# Editing a minibinder against a spore germination protein

The starting design is a 78-residue minibinder that sits against a Ger(x)C family spore germination C-terminal domain-containing protein from Clostridium thermarum. The structures and binding changes described here all come from computation, with nothing measured in a lab.

The target, possibly one domain of the full protein: MPDPVWDSKKATVEILSVKTKIKTAVEEDQPKYTVDTSIIANMTEIQDKVYEITPQYWTDVENQLRKVMATLIKDTIKKAQNQYQSDIFGFCEDLRIKNPKLWKQTIENWDDVFKACPVDVNVKVILKRPSIIKQPLKIREKGDL

The starting binder: GKASKNLNYLLFALLAGSPSTIDFGPDLSKKERKKQAKKLKKNARKYLKKHPEVVEKLKKKFPKFDDKFMDLFDDILA

Backbone model:
């Protein structure tokens, strides 16, 4: 597809679903967490200069949203660890269920343990494809009425 | 578990509660991607100011939720 105007486009997205699962592991007597977040989003507006949406365009939008969301989630958790030094999400409860023995060993100084825990963040984005018959925004408005 | 539900509710309330404009394309520099992340944070703050009922639910789930809690997004802008 030879149209260079396509590559400079903006897209407006609406987050429809955010589902997060946290996996708890223990390695060398240290808790480790993996945060897997799945996001379903809808494209609500495309710039007027985009005449055709290709599979590559959808992939580019999904990858950018994935990267931005992964950074946001990582930074949210890092701030809880570093600035608040407080387990505001309840990661401690997940450890208690997974490994009660380690939980008993760490509960007295949990905030220090939580601050040091490795947390891996993985994000998956599914950008829903609108009908090609209508503009996405017009389709959503009619469907919602 | 409990942490999954709490994080999921927070992320949905802050990120999925309103449409956000995000610039996409293969030519976006790292600087432009950081600018888009900053715009996303600004939209989330604007949404929460307009929706105090969502803020009240967040305060019930996260007793320390306040304007200082919103600073969790500041590092995206750096």
């Amino acid at each position: 597809m030879p149209d260079p105007v396509w590559d400079s486009k903006k897209a407006t997205v609406e987050i429809l679903s955010v589902k997060t699962k946290i996996k708890t592991a223990v390695e060398e007597d240290q808790p480790k967490y993996t945060v897997d977040t799945s996001i379903i989003a809808n494209m609500t507006e495309i710039q007027d200069k985009v005449y055709e949406i290709t599979p590559q365009y959808w992939t580019d939008v999904e990858n950018q949203l994935r990267k931005v969301m992964a950074t946001l989630i990582k930074d949210t958790i890092k701030k809880a660890q570093n600035q608040y030094q407080s387990d505001i999400f309840g990661f401690c409860e997940d450890l208690r269920i997974k490994n009660p023995k380690l939980w008993k060993q760490t509960i007295e100084n949990w905030d220090d343990v939580f601050k040091a825990c490795p947390v891996d963040v993985n994000v998956k984005v599914i950008l829903k494809r609108p009908s090609i018959i209508k503009q996405p925004l017009k389709i959503r408005e009619k469907g919602d009425l | 578990g409990k942490a999954s539900k709490n994080l999921n509710y927070l992320l949905f309330a802050l990120l999925a509660g309103s449409p956000s404009t995000i610039d996409f394309g293969p030519d976006l520099s790292k600087k432009e991607r950081k600018k888009q992340a900053k715009k996303l944070k600004k939209n989330a703050r604007k949404y929460l100011k307009k929706h105090p009922e969502v803020v009240e639910k967040l305060k019930k789930k996260f007793p320390k939720f306040d304007d200082k809690f919103m600073d969790l997004f500041d590092d995206i802008l750096a």

The binder's first helix gathers A3, N6, L7 and L10 around target F89, while its L11 and L15 meet a hydrophobic surface that includes target V18, M69 and I73. A short binder strand, I22 to F24, pairs with the target backbone at A11 and K9. The fourth helix rests F69 against target I88, and L72 against target T76, K79 and Y84.

Each round edits the best design so far, called the parent.

## Round 1: S20Q

Is binding lost with S20Q? No, predicted binding improves, and the edit is kept. Serine and glutamine at this loop position make the same backbone hydrogen bond to target V13, so the benefit may be indirect. Elsewhere, binder T21 gains a hydrogen bond to target T12, and binder I76 meets target T76.

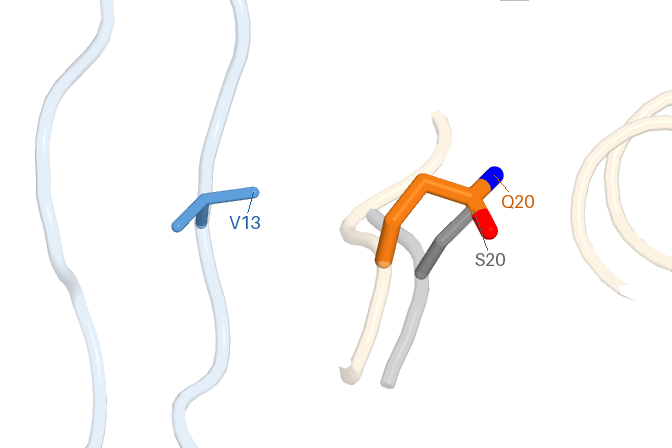
S20Q, with the old side chain in gray, the new one in orange and target V13 in blue. In every panel, a dashed line is a polar contact in that particular model; only those that persist from model to model count as bonds in the text.

## Round 2: N6R/A37L

Is N6R/A37L likely to hurt the interaction? No, it is predicted to help, and both edits carry forward. In the second helix, alanine 37 reaches only target L72, whereas leucine spans V68, T71 and L72, plausibly burying more hydrophobic surface. Binder R6 stays against target F89 but loses asparagine's hydrogen bond to that backbone. Neither edit can take sole credit.

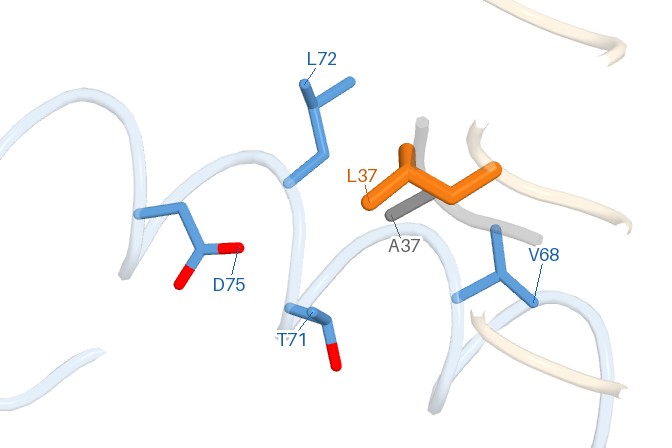
A37L beside target V68, T71, L72 and D75.

## Round 3: L7A/F69L

Is binding diminished in the L7A/F69L variant? Yes, modelled binding falls, so the parent stays. Both edits shrink hydrophobic side chains near target F89. Binder A7 still touches that ring and adds target T20, but L69 keeps only target I88, and binder A3 loses target F89 and F91. Looser packing around the ring is a likely cause.

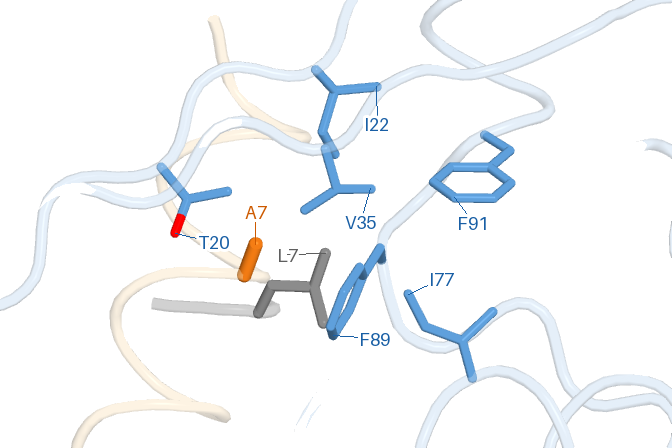
L7A among target T20, I22, I77, F89 and F91.

## Round 4: I22R/F24Y

Does I22R/F24Y enhance affinity, reduce it or leave it alone? It is predicted to be about neutral and is not kept. On the binder strand, R22 forms a salt bridge with target E45. The backbone bond to target A11 passes from binder position 22 to Y24, which now lies against target V13, Q64, L65 and V68. Binder Q20 loses its bond to target V13, so the strand seems to shift into an equally useful pairing.

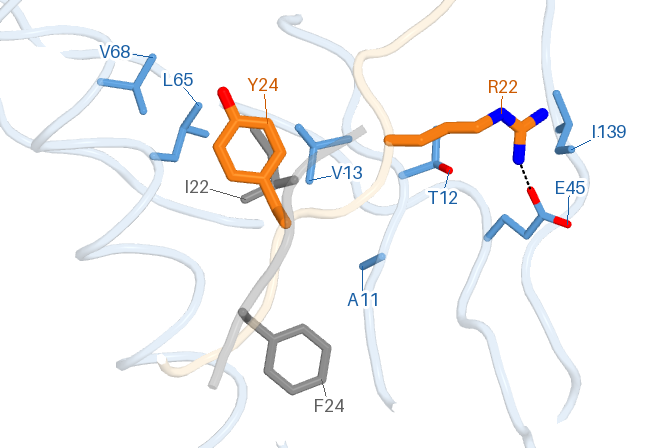
I22R/F24Y near target A11, T12, V13 and E45, with the old binder overlaid on the new pose.

## Round 5: R6F

Does the R6F variant bind less well than the parent? Yes, it is expected to, and arginine stays. Phenylalanine in the first helix touches target I88 as well as F89, but binder F69 loses target I88, and binder D75 loses its hydrogen bond to target Q83. The new ring may compete for surface the binder already covers.

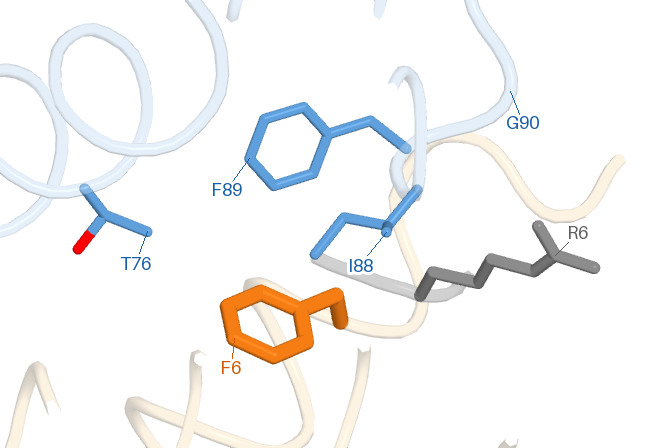
R6F beside target I88, F89 and G90.

## Round 6: R33I/D71E

Does R33I/D71E cost any binding? No, computed binding strengthens, making this the parent. In the second helix, R33 holds a positive charge near target K67. Isoleucine removes that potential repulsion and contacts target K67, V68 and T71, while binder K34 gains a salt bridge to target D75. In the fourth helix, E71 retains a backbone hydrogen bond to target Y84. Either edit or both could be responsible.

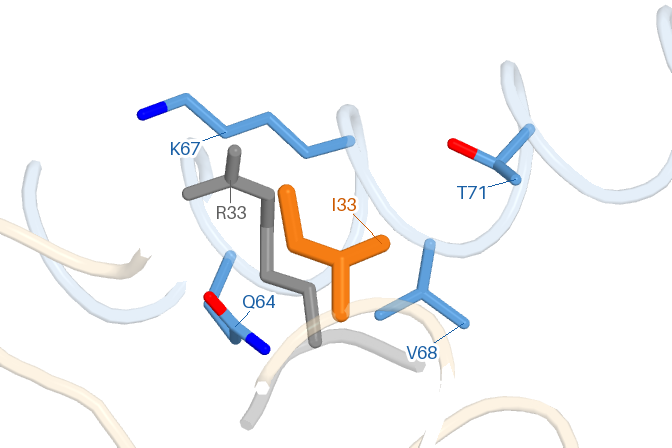
R33I beside target Q64, K67, V68 and T71.

## Round 7: L7M/T21V

Would L7M/T21V harm the interaction? No, the prediction is about the same, and the parent stands. Flexible methionine at position 7 extends beyond target F89 to T20, I73 and I77, while valine on the strand touches target K10 just as threonine does. Binder F24 loses target Q64. Methionine appears to fit, but the wider reach brings the pair no net gain.

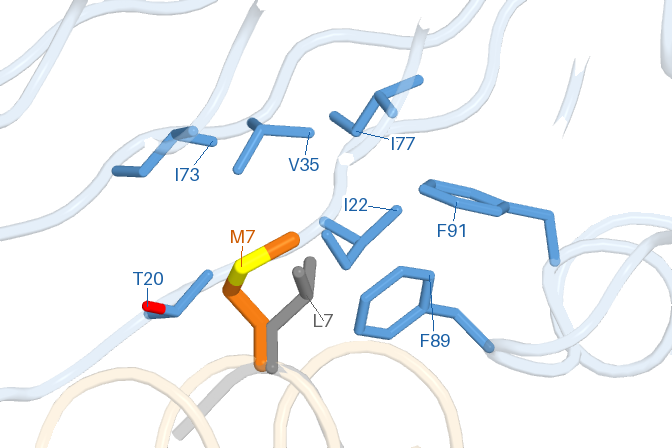
L7M among target T20, I73, I77 and F89.

## Round 8: L7F/F69I

Is binding weakened in the L7F/F69I variant? Yes, it is predicted to weaken, and both edits are dropped. Binder F7 adds target I73, T76 and I77, but I69 loses target F89 and only grazes I88. Binder A3 also loses its backbone bond to target F89. The bulky ring may displace the first helix, or the smaller residue 69 may leave a gap.

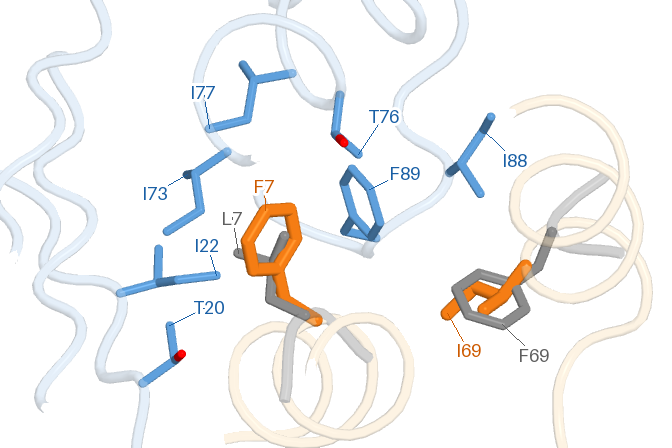
L7F/F69I with target I73, T76, I77, I88 and F89.

## Round 9: L37A/E71D

Is L37A/E71D affinity-enhancing, affinity-reducing or neutral? It is computed to reduce affinity, so both reversions are discarded. Alanine 37 cannot reach target V68, and aspartate 71 lacks the backbone bond to target Y84. This agrees with the earlier gains involving L37 and E71, without separating their contributions.

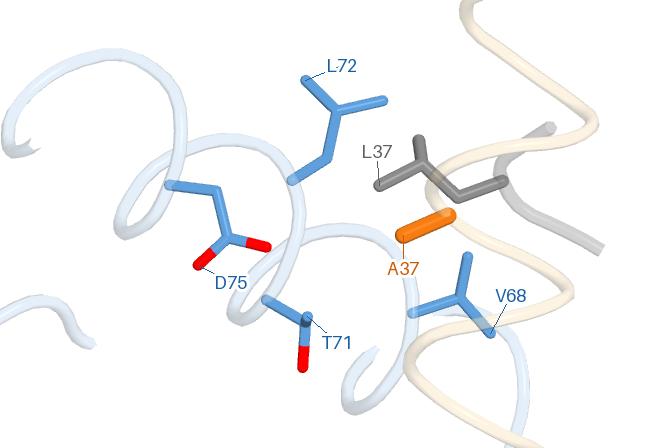
L37A beside target V68, T71, L72 and D75.

## Round 10: Q20E/I33F

Does Q20E/I33F bind more weakly than the parent? Yes, according to the prediction, and the parent remains. Glutamate brings a negative charge to loop position 20, which loses its backbone bond to target V13. Binder F33 meets the same target residues as isoleucine, K67, V68 and T71, while binder K34 loses target T71. A loosened loop or the extra bulk could explain the decline.

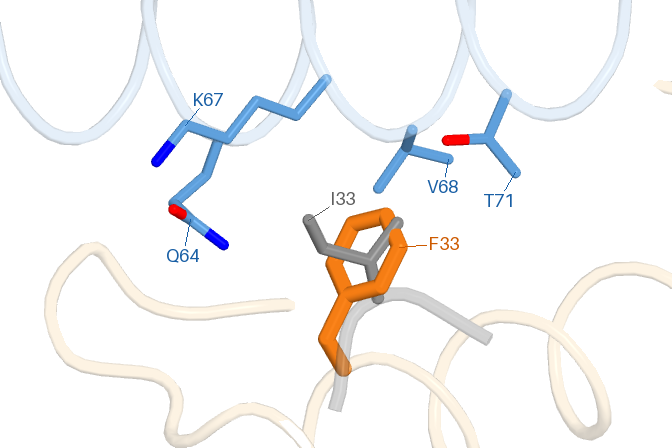
I33F beside target Q64, K67, V68 and T71.

## Round 11: R6N/Q36K

Is binding lost with R6N/Q36K? Yes, predicted binding declines, and neither edit is kept. In this parent, R6 hydrogen-bonds to the backbone of target I88; the shorter asparagine bonds to that of F89 instead. In the second helix, K36 touches target V68 as glutamine does, but adds a positive charge. These modest contact changes do not clearly explain the loss.

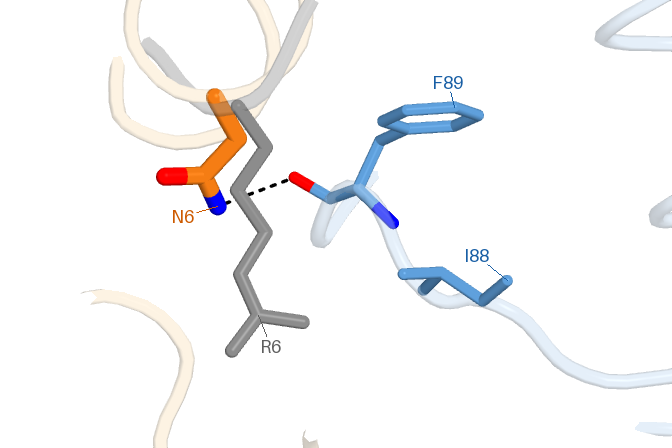
R6N beside target I88 and F89.

## Round 12: F65Y/K68I

Is F65Y/K68I likely to hurt the interaction? No, it is expected to help, and both edits join the parent. Binder loop residue F65 has no lasting contact with the target, whereas tyrosine settles against target I88. In the fourth helix, I68 keeps lysine's contact with target I88 and adds Y84 and S86. Together they plausibly give this target loop a snugger, less charged cover.

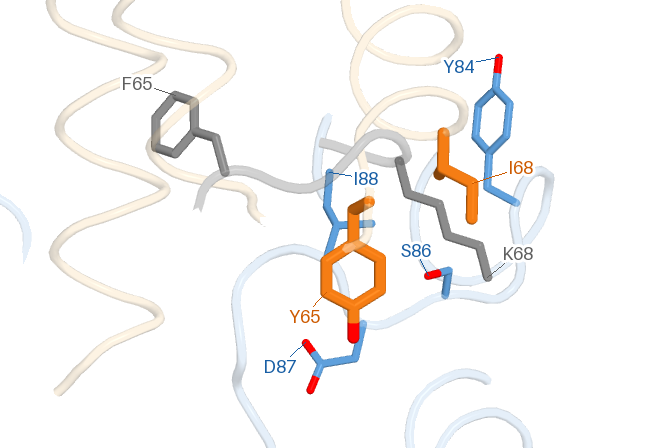
F65Y/K68I with target Y84, S86, D87 and I88.

## Round 13: L7F/G25A

Is binding diminished with L7F/G25A? Yes, modelled binding drops, leaving the parent in place. Loop residue A25 preserves glycine's backbone bond to target Q64. Binder F7 touches a broad patch that includes target T20, I22, I73 and I77, but binder K2 and S4 lose contacts. Again the ring may unsettle the start of the helix, although losing glycine's flexibility could also matter.

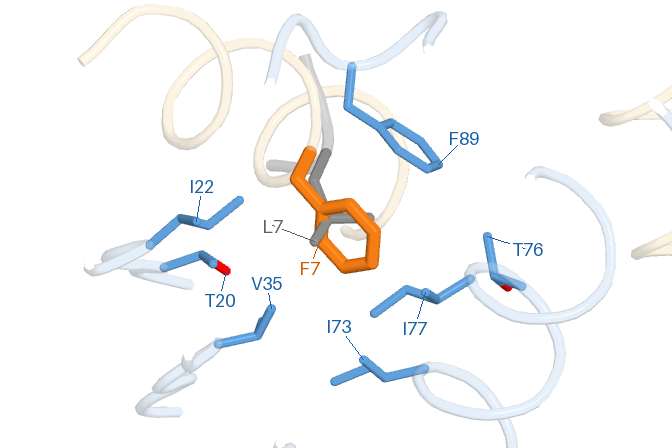
L7F among target T20, I22, I73, T76, I77 and F89.

## Round 14: L7F/D27E

Does L7F/D27E raise affinity, lower it or make no difference? It lowers predicted affinity and is set aside. Binder F7 adds target I73 and I77, while binder A3 loses its backbone bond to target F89. In the loop after the strand, E27 loses aspartate's backbone bond to target Q64. Three declines with different partner edits now point to F7, though none tests it alone.

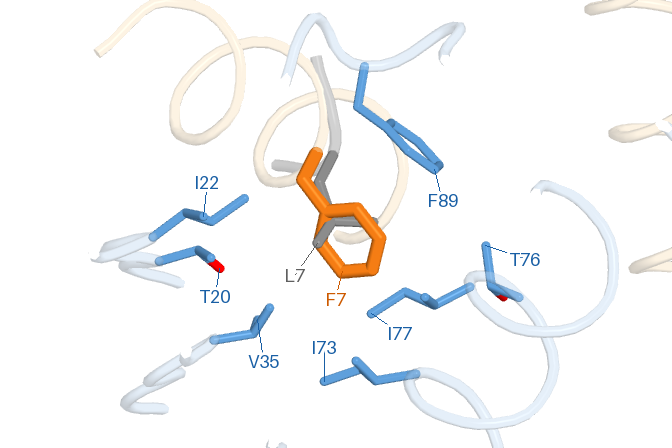
L7F with target V35, I73, I77 and F89.

## Round 15: F12Y

Does the F12Y variant bind less well than the parent? No, it is modelled to bind about as well, and the parent is retained. In the first helix, phenylalanine only brushes target L16 and V18, while tyrosine rests more firmly on V18. The added hydroxyl seems tolerated at what is probably an edge of the interface.

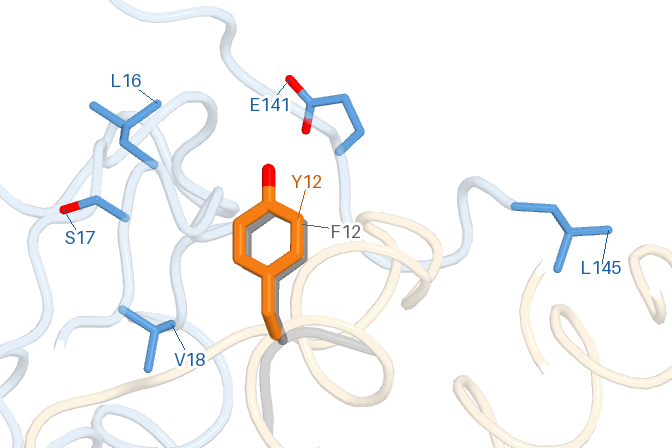
F12Y beside target L16, S17 and V18.

## Round 16: E32D/I33R

Does binding suffer with E32D/I33R? No, predicted binding is roughly preserved, though the edits are not adopted. Binder D32 gives up a faint contact with target Q64, and R33 again puts a positive charge by target K67. The binder strand also shifts, with I22 bonding to target A11 instead of V13. Isoleucine 33 therefore looks dispensable here, a caution against crediting it alone for round 6.

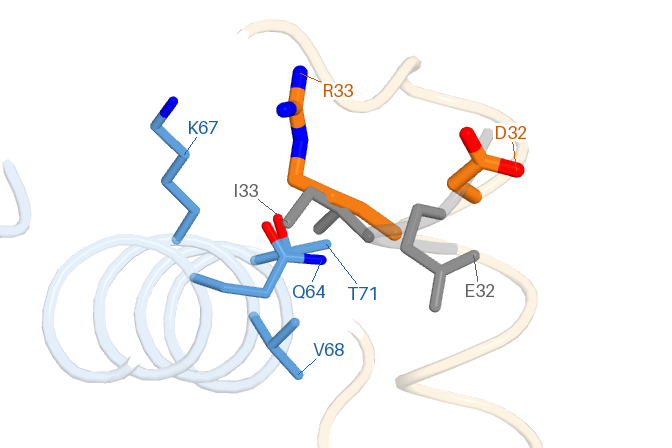
E32D/I33R beside target Q64, K67, V68 and T71.

## Round 17: L14Y/Y65M

Would L14Y/Y65M hurt the interaction? Yes, it is predicted to, so the parent stays. Tyrosine 14 in the first helix turns a glancing contact with target L72 into a firmer one, but methionine 65 lets go of target I88. That lost cover may be the cause, although a cost from the larger residue 14 cannot be excluded.

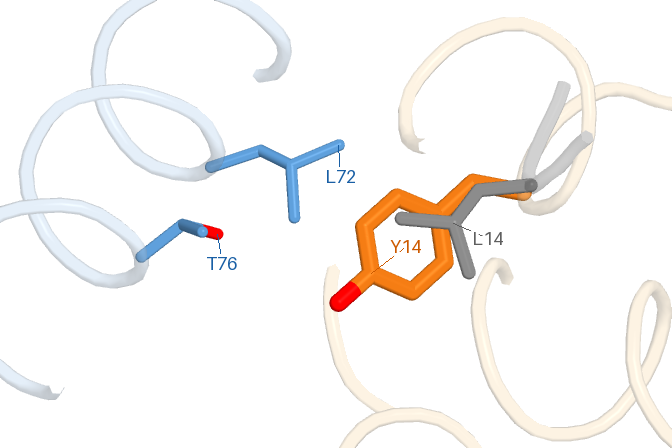
L14Y beside target L72 and T76.

## The final design: N6R/S20Q/R33I/A37L/F65Y/K68I/D71E

The best design comes from round 12. Its predicted binding is far better than that of the starting design, and its interface is modelled with confidence.

The final sequence: GKASKRLNYLLFALLAGSPQTIDFGPDLSKKEIKKQLKKLKKNARKYLKKHPEVVEKLKKKFPKYDDIFMELFDDILA

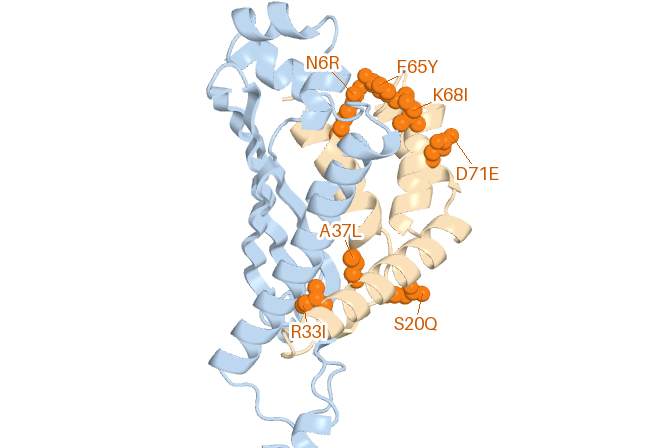
The final complex, with the target in pale blue, the binder in pale orange and the side chains that differ from the start as orange spheres.

## What this target wants from a binder

The predictions favor close cover of target I88 and F89. Small A3 and aliphatic L7 and L10 on the binder surround the ring, while binder R6 reaches the neighboring target backbone. The binder's aromatic F62 and Y65, with branched I68, cover target I88. At binder position 7, leucine or methionine appears suitable.

Along the target helix bearing V68 and L72, the predictions favor a medium-sized hydrophobic residue such as leucine at binder position 37, with position 33 more forgiving. Near target Y84, they lean toward glutamate over aspartate at binder position 71. Binder residues 22 to 27 supply backbone hydrogen bonds and tolerate more than one strand pairing, and glutamine is preferred to serine just before them at position 20.

The predictions argue against phenylalanine at binder position 6. Less certainly, because these edits come in pairs, they also disfavor phenylalanine at 7, shrinking L7, L37 or F69, and methionine at 65. Overall, they favor side chains that fill the available space while leaving neighboring contacts intact.